Biochemist: The target is a YcfL family protein from Ferrimonas, possibly a single domain of it: MRALILGLLLVIGGCSSQTAGIAVRSDTTEVRVDSYAVADDITLAEVKQRNVGGMLQGSALIISTTSTDRYWQYKFTFFDVEGFPIEVDSSNWVPLNLHGGEQRALQATANNAGAISFELVVRPATDE

The starting design is a 93-residue minibinder: SEALEELRRAFKEMQEALEELRRRARERGEEEEGGSSYFLKQFPYAKRPYAIAALSEAMWRFVRRSPKFTPEERERMRRAYERVERAYERVRQ

Where do they meet?

Structural biologist: The binder's second helix lies against the target's Val24, Thr29 and Thr43 to Val47. Its third helix covers the target's Ile63, Thr65 to Ser67 and Gly101, while the loop between these helices reaches the target's Asp40 and Asp41. All structures and binding effects here come from a prediction model, not from laboratory measurement.

Biochemist: The first candidate is Glu57Asp, in the binder's third helix, where the glutamate only grazes the target's Gln103. What happens?

Structural biologist: It gives a large predicted gain and becomes the current lead. Asp57 hydrogen-bonds to Gln103, and the binder's Arg61 now rests against that glutamine too, although its Tyr38 leaves the target's Val47. The shorter side chain probably holds the carboxylate at a better distance from the amide.

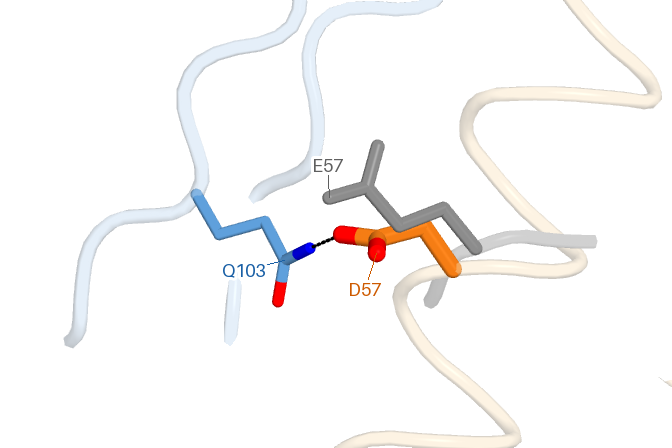
Glu57Asp beside the target's Gln103, with the old side chain gray, the new one orange and target residues blue. Dashes in these pictures mark polar contacts in a single prediction; the description keeps to bonds found in a majority of the models.

Biochemist: What about Phe43Leu, in the second helix? The ring sits against the target's Ala39 and Thr43.

Structural biologist: That comes out far behind in the prediction, with no reliable placement of the binder. Leucine is still hydrophobic, so its short, branched shape may be the difficulty.

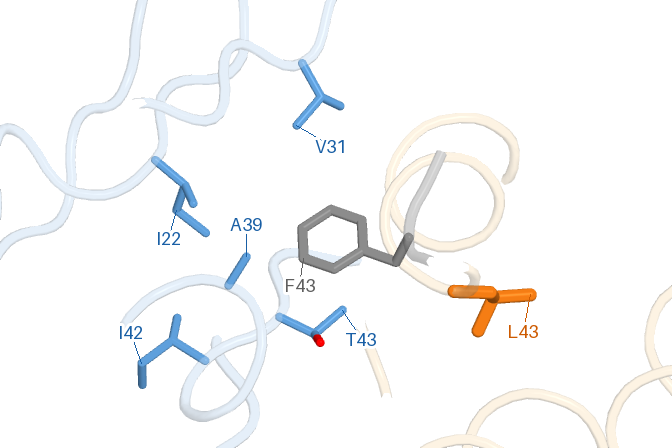
Phe43Leu with the target's Val31, Ala39, Ile42 and Thr43.

Biochemist: Suppose Gly35Trp is paired with Asp57His. The binder's Gly35, in the second helix, skims the target's Ser26, Val47 and Lys48, and its Asp57 bonds to Gln103.

Structural biologist: The predicted loss is large, and the complex becomes uncertain. Tryptophan could crowd a close approach, or histidine could spoil the hydrogen bond, but their effects can't be separated.

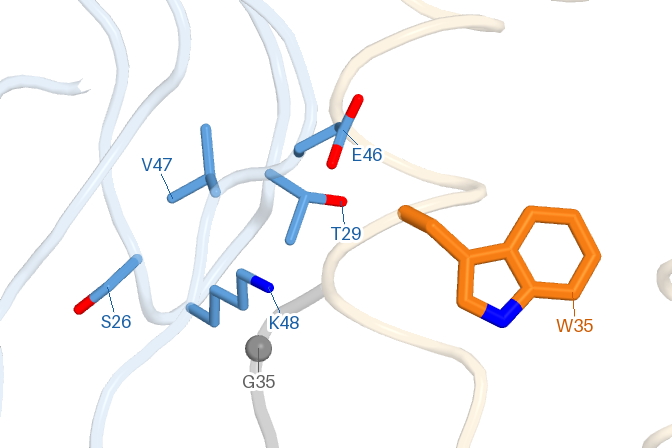
Gly35Trp overlaid on the earlier pose, near the target's Ser26, Val47 and Lys48.

Biochemist: And Leu55Tyr with Arg61Asn, both in the third helix? The leucine contacts the target's Thr43, Ile63 and Thr65, and the arginine its Gln103.

Structural biologist: The pair falls well behind in the prediction. Tyr55 keeps Thr43 and Ile63 but loses Thr65, and Asn61 hardly reaches Gln103. The binder's Gln42 gains a hydrogen bond to the target's Thr43, while Asp57 loses its own to Gln103. Weaker engagement of that glutamine may contribute, though either mutation could be responsible.

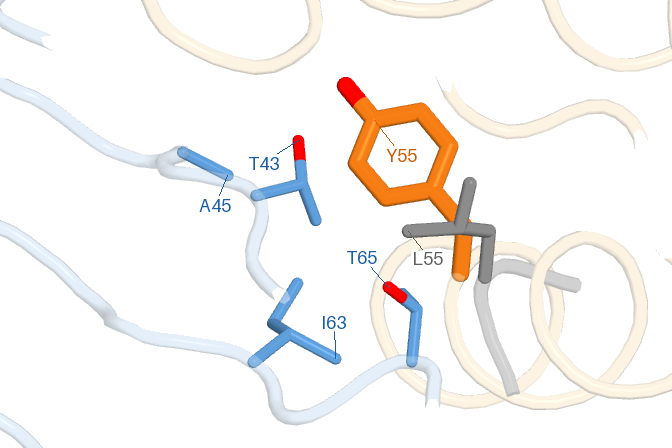
Leu55Tyr among the target's Thr43, Ala45, Ile63 and Thr65.

Biochemist: Back at the ring on the target's Ala39 and Thr43, how does Phe43Met fare?

Structural biologist: It is about level in the prediction, so Phe43 stays. Methionine makes no lasting target contact, while the binder's Tyr38 picks up the target's Thr29 and Thr28 backbone. The ring's contacts thus look dispensable. Perhaps flexible methionine fits where leucine can't, but the contacts don't explain the difference.

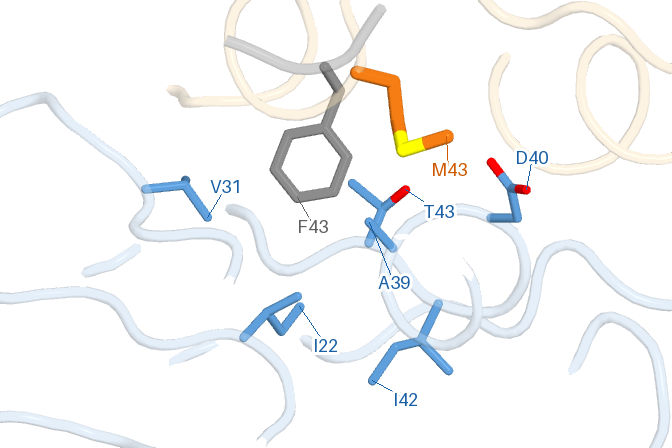
Phe43Met near the target's Ala39, Asp40, Ile42 and Thr43.

Biochemist: In the third helix, the binder's Ala58 touches the target's Ile63. What does Ala58Phe do?

Structural biologist: It brings a predicted loss. The ring reaches the target's Ala45 and Leu61 as well as Ile63, and the binder's Tyr38 adds Thr29 and Val47. However, Asp57 and Arg61 both let go of Gln103. The extra bulk probably nudges the helix away from that polar partner.

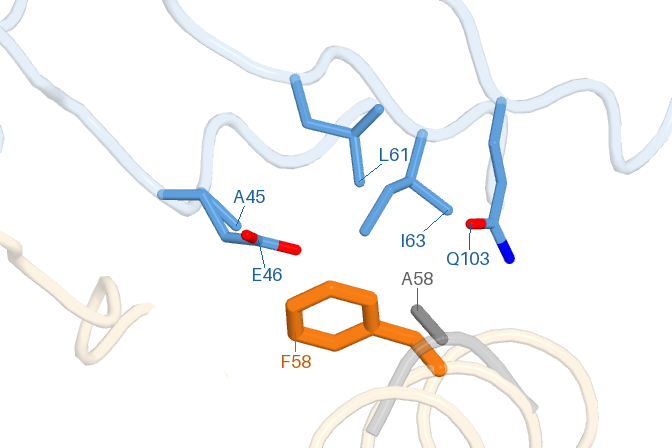
Ala58Phe with the target's Ala45, Leu61, Ile63 and Gln103.

Biochemist: The same helix has Tyr50, lying across the target's Thr65, Thr66, Ser67 and Gly101 and hydrogen-bonding to the Gly101 backbone. What of Tyr50Gln?

Structural biologist: A large predicted loss follows, and no dependable pose emerges. Glutamine can form hydrogen bonds, but it presumably can't replace a broad, rigid ring spread over these target loops.

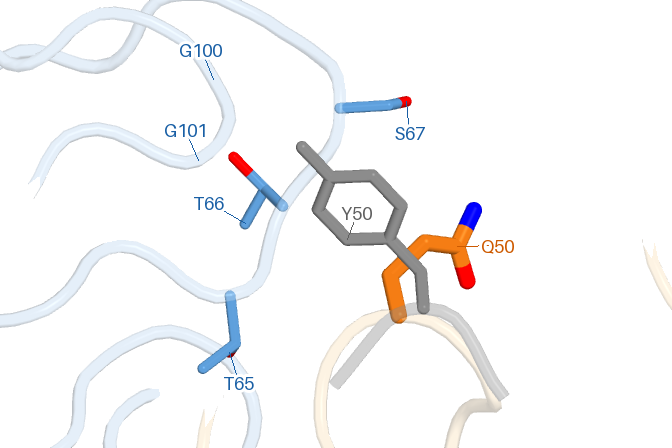
Tyr50Gln beside the target's Thr65, Thr66, Ser67 and Gly101.

Biochemist: In the connecting loop, the binder's Arg48 forms a salt bridge with the target's Asp41 and a hydrogen bond to the Asp40 backbone. How does Arg48Asn do?

Structural biologist: Far behind in the prediction, with the binder's position unresolved. Asparagine is polar but short and neutral, so it likely offers too little to this acidic patch.

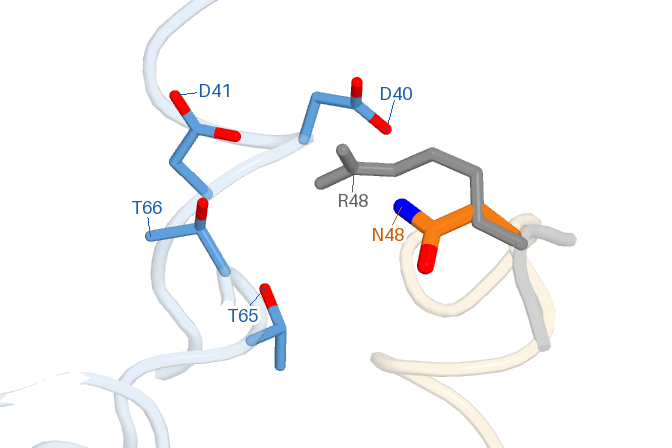
Arg48Asn overlaid on the earlier pose, by the target's Asp40 and Asp41.

Biochemist: Another candidate combines Phe39Trp and Arg61His. The binder's Phe39, in the second helix, rests on the target's Val31 and Ala45, and its Arg61 on Gln103.

Structural biologist: Together they give a predicted loss. Trp39 keeps Ala45 and trades Val31 for the target's Glu46, Leu61 and Ile63, and the binder's Tyr38 gains contacts with Arg25, Thr29 and Glu30. His61 only brushes Gln103, and the Asp57 hydrogen bond disappears. Added packing may not repay that, though neither mutation is isolated.

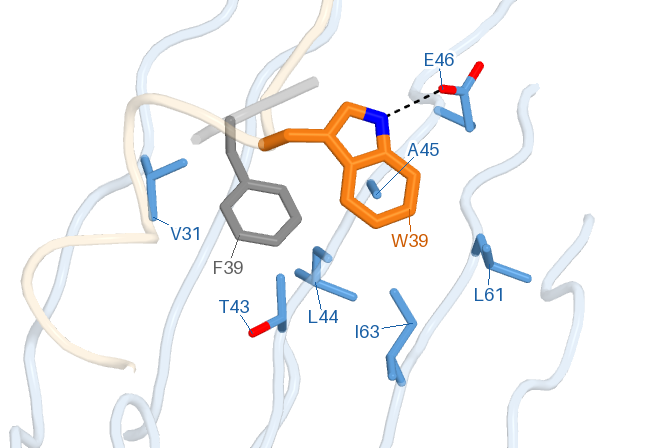
Phe39Trp among the target's Val31, Ala45, Glu46, Leu61 and Ile63.

Biochemist: In the current lead, the second helix's Tyr38 leans on the target's Ala45 and Glu46. What about Tyr38Thr?

Structural biologist: There is essentially no predicted change, and tyrosine is kept. Threonine makes only glancing contact with those residues, which suggests the ring isn't essential in this design.

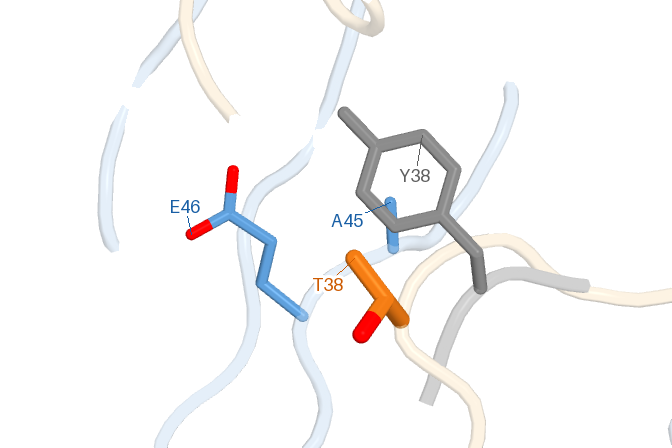
Tyr38Thr next to the target's Ala45 and Glu46.

Biochemist: And Arg48Val, replacing the arginine that engages the target's Asp40 and Asp41?

Structural biologist: The predicted loss is large, and the docking is uncertain. Valine has neither the charge nor the reach for a salt bridge, which is the likely reason.

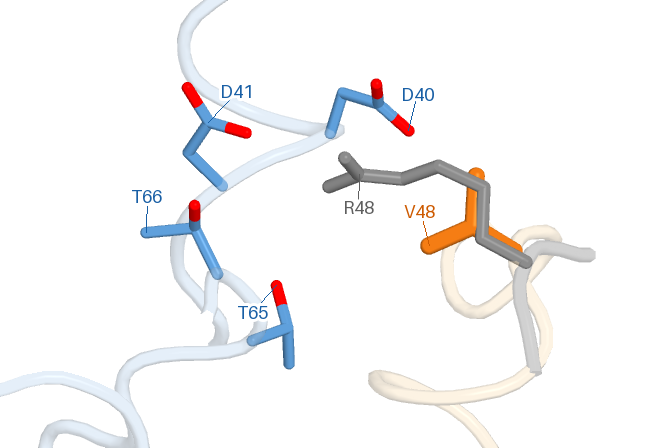
Arg48Val overlaid on the earlier pose, near the target's Asp40 and Asp41.

Biochemist: What does Arg48Tyr do at those same aspartates?

Structural biologist: It too ends far behind in the prediction, without a credible pose. Tyrosine offers length and a hydrogen-bond donor, but apparently those can't stand in for a positive charge.

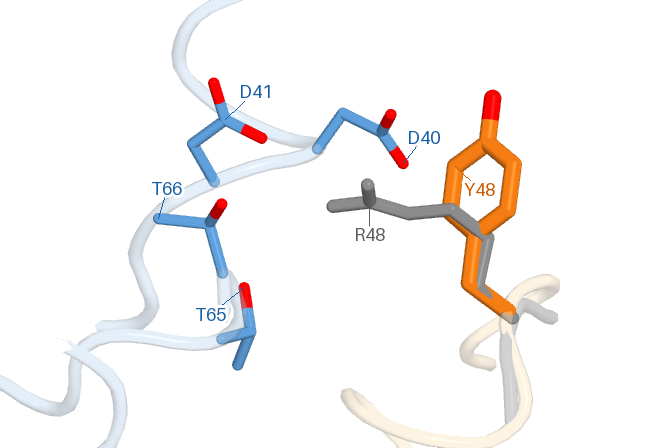
Arg48Tyr overlaid on the earlier pose, facing the target's Asp40 and Asp41.

Biochemist: And Arg48Lys, again facing the target's Asp40 and Asp41?

Structural biologist: That comes out ahead in the prediction and becomes the current lead, with Asp57 retained. Lysine keeps the salt bridge to Asp41 but drops the hydrogen bond to the Asp40 backbone. Charge seems to be what this position needs, although the contacts don't show why lysine surpasses arginine.

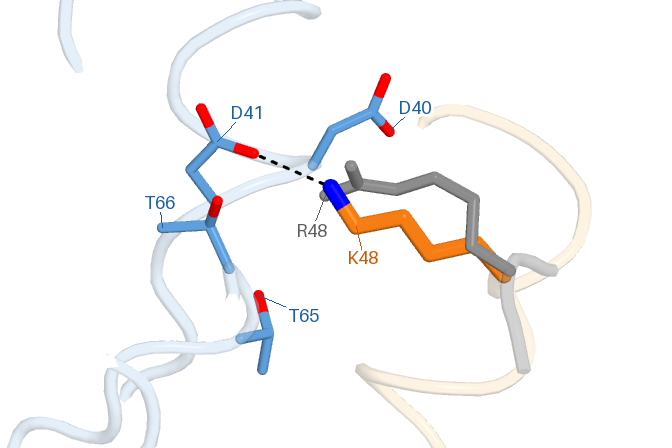
Arg48Lys with the target's Asp40, Asp41, Thr65 and Thr66.

Biochemist: Consider Leu40Glu with Asp57Glu. The binder's Leu40, in the second helix, nestles against the target's Val24, Thr29, Val31 and Val47, and its Asp57 bonds to Gln103.

Structural biologist: The result is a predicted loss. Glu40 has no consistent target contact, and Glu57 only grazes Gln103. The binder's Tyr38 gains the target's Val24 and the Arg25 and Thr28 backbones, while Leu55 leaves Ile63. A charge is probably ill suited to those valines, but undoing the earlier improvement at position 57 could also explain it.

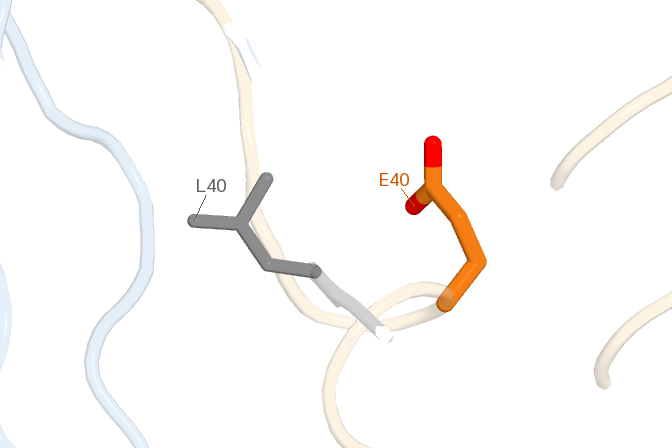
Leu40Glu, with the old binder overlaid on the new pose and no target residue close enough to draw.

Biochemist: The binder's Tyr38 now contacts the target's Ala45 and Glu46, with hydrogen bonds to Glu46, including one between backbones. What happens with Tyr38Ala?

Structural biologist: It drops far behind in the prediction. Alanine only skims the target's Thr29, Val31, Leu44 and Ala45. The binder's Gln42 gains Thr43 and the Leu44 backbone, and its Tyr45 gains Val33, evidently without compensating. Since threonine is tolerated, alanine may be too small or unable to make side-chain hydrogen bonds, though the threonine comparison uses an earlier lead.

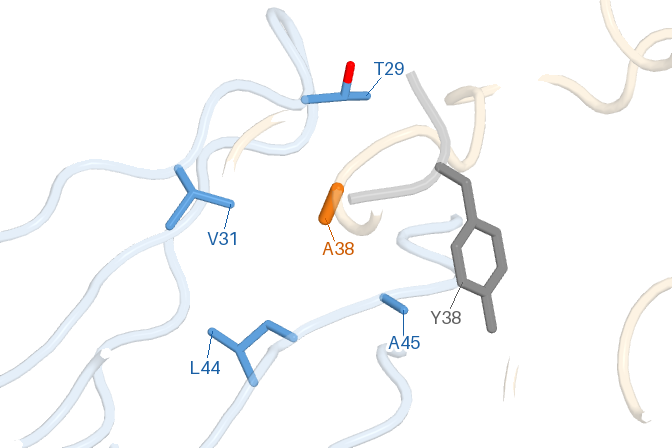
Tyr38Ala, with the old binder overlaid on the new pose, near the target's Thr29, Val31, Leu44 and Ala45.

Biochemist: How about Gly35Asn with Leu55Met? In the current lead, Gly35 has no regular target contact, and Leu55 sits on the target's Thr43, Ile63 and Thr65.

Structural biologist: They yield a predicted gain, and both carry forward into the current lead. The pose shifts, with Asn35 still free of steady contacts and Met55 keeping only Thr43. The binder's Ala51 leaves Thr65, while its Tyr38 settles on the target's Val24 and Val47 and hydrogen-bonds to the Arg25 backbone. That reseating may be the benefit, but neither mutation can be credited alone.

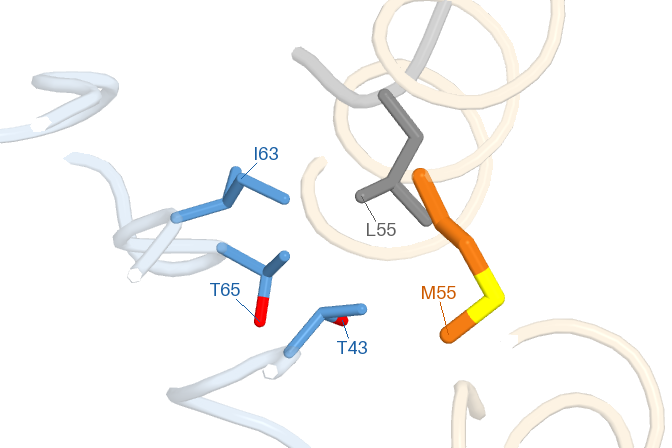
Leu55Met beside the target's Thr43, Ile63 and Thr65.

Biochemist: The binder's Ala51, early in the third helix, now touches the target's Asp40. What does Ala51Asp give?

Structural biologist: A large predicted loss. The binder adopts a different pose, with Asp51 against the target's Glu46 and hydrogen-bonded to its backbone. Repulsion from Asp40 plausibly disfavors the previous arrangement.

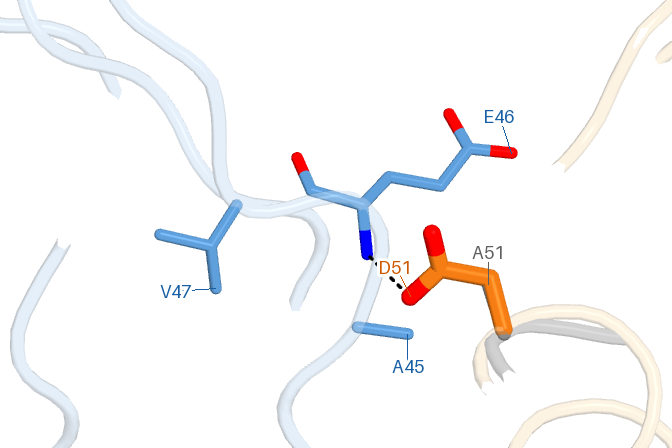
Ala51Asp, with the old binder overlaid on the new pose, by the target's Ala45, Glu46 and Val47.

Biochemist: And Glu33Asp, in the loop before the second helix, where the glutamate has no persistent target contact?

Structural biologist: Predicted binding is about the same, so Glu33 remains. Aspartate doesn't engage the target either. The binder's Asn35 gains backbone hydrogen bonds to the target's Glu46 and Val47, while Ala58 and Phe62 lose Ile63 and Glu46, respectively. Those changes may offset each other.

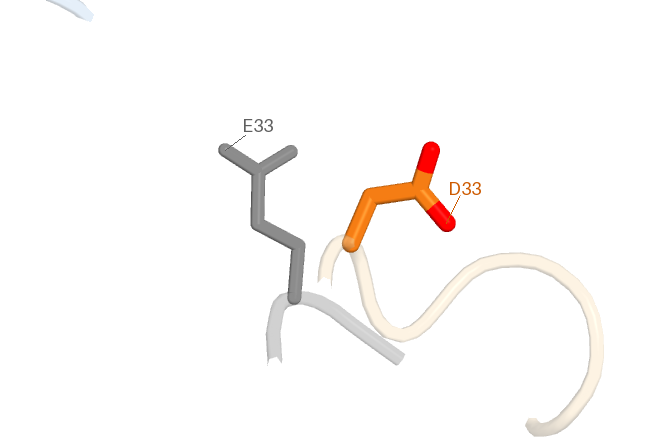
Glu33Asp, with no target residue close enough to draw.

Biochemist: Which design is best overall?

Structural biologist: The one carrying Gly35Asn, Arg48Lys, Leu55Met and Glu57Asp, which comes out far ahead of the start in the prediction and has a confidently modelled interface: SEALEELRRAFKEMQEALEELRRRARERGEEEEGNSSYFLKQFPYAKKPYAIAAMSDAMWRFVRRSPKFTPEERERMRRAYERVERAYERVRQ

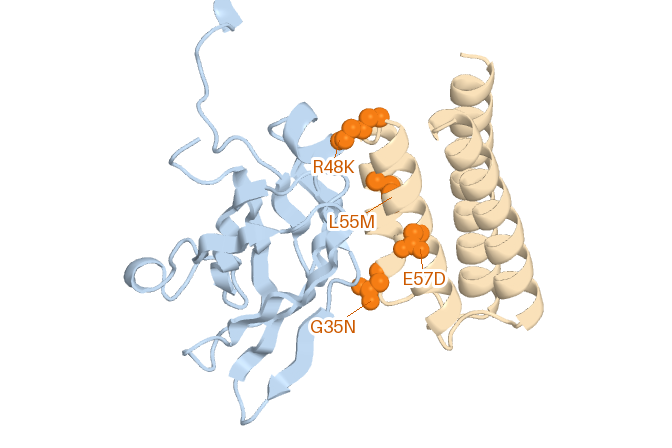
The final complex, with the target pale blue, the binder pale orange and side chains that differ from the start as orange spheres.

Biochemist: So what does this target want from a binder?

Structural biologist: The predictions favor a positive charge at binder position 48, preferably lysine, facing the target's Asp40 and Asp41. They favor tyrosine at 50, spanning Thr65 to Ser67 and bonding to the Gly101 backbone, and a short aspartate at 57 for Gln103. Position 38 appears to need more than alanine, and in the final design its tyrosine covers the target's Val24, Thr29 and Val47.

Small alanines suit binder positions 51 and 58, and phenylalanine or methionine suits 43. Met55 and Asn35 are supported only as a pair. The binder's Phe39, Lys41, Gln42, Tyr45, Phe62 and Arg65 also line the modelled interface, but their individual importance is unresolved.

The predictions disfavor a neutral residue at 48, an acid at 51, glutamine at 50 and leucine at 43. They also argue against added bulk that costs the Gln103 hydrogen bond, even when the larger side chain touches more of the target.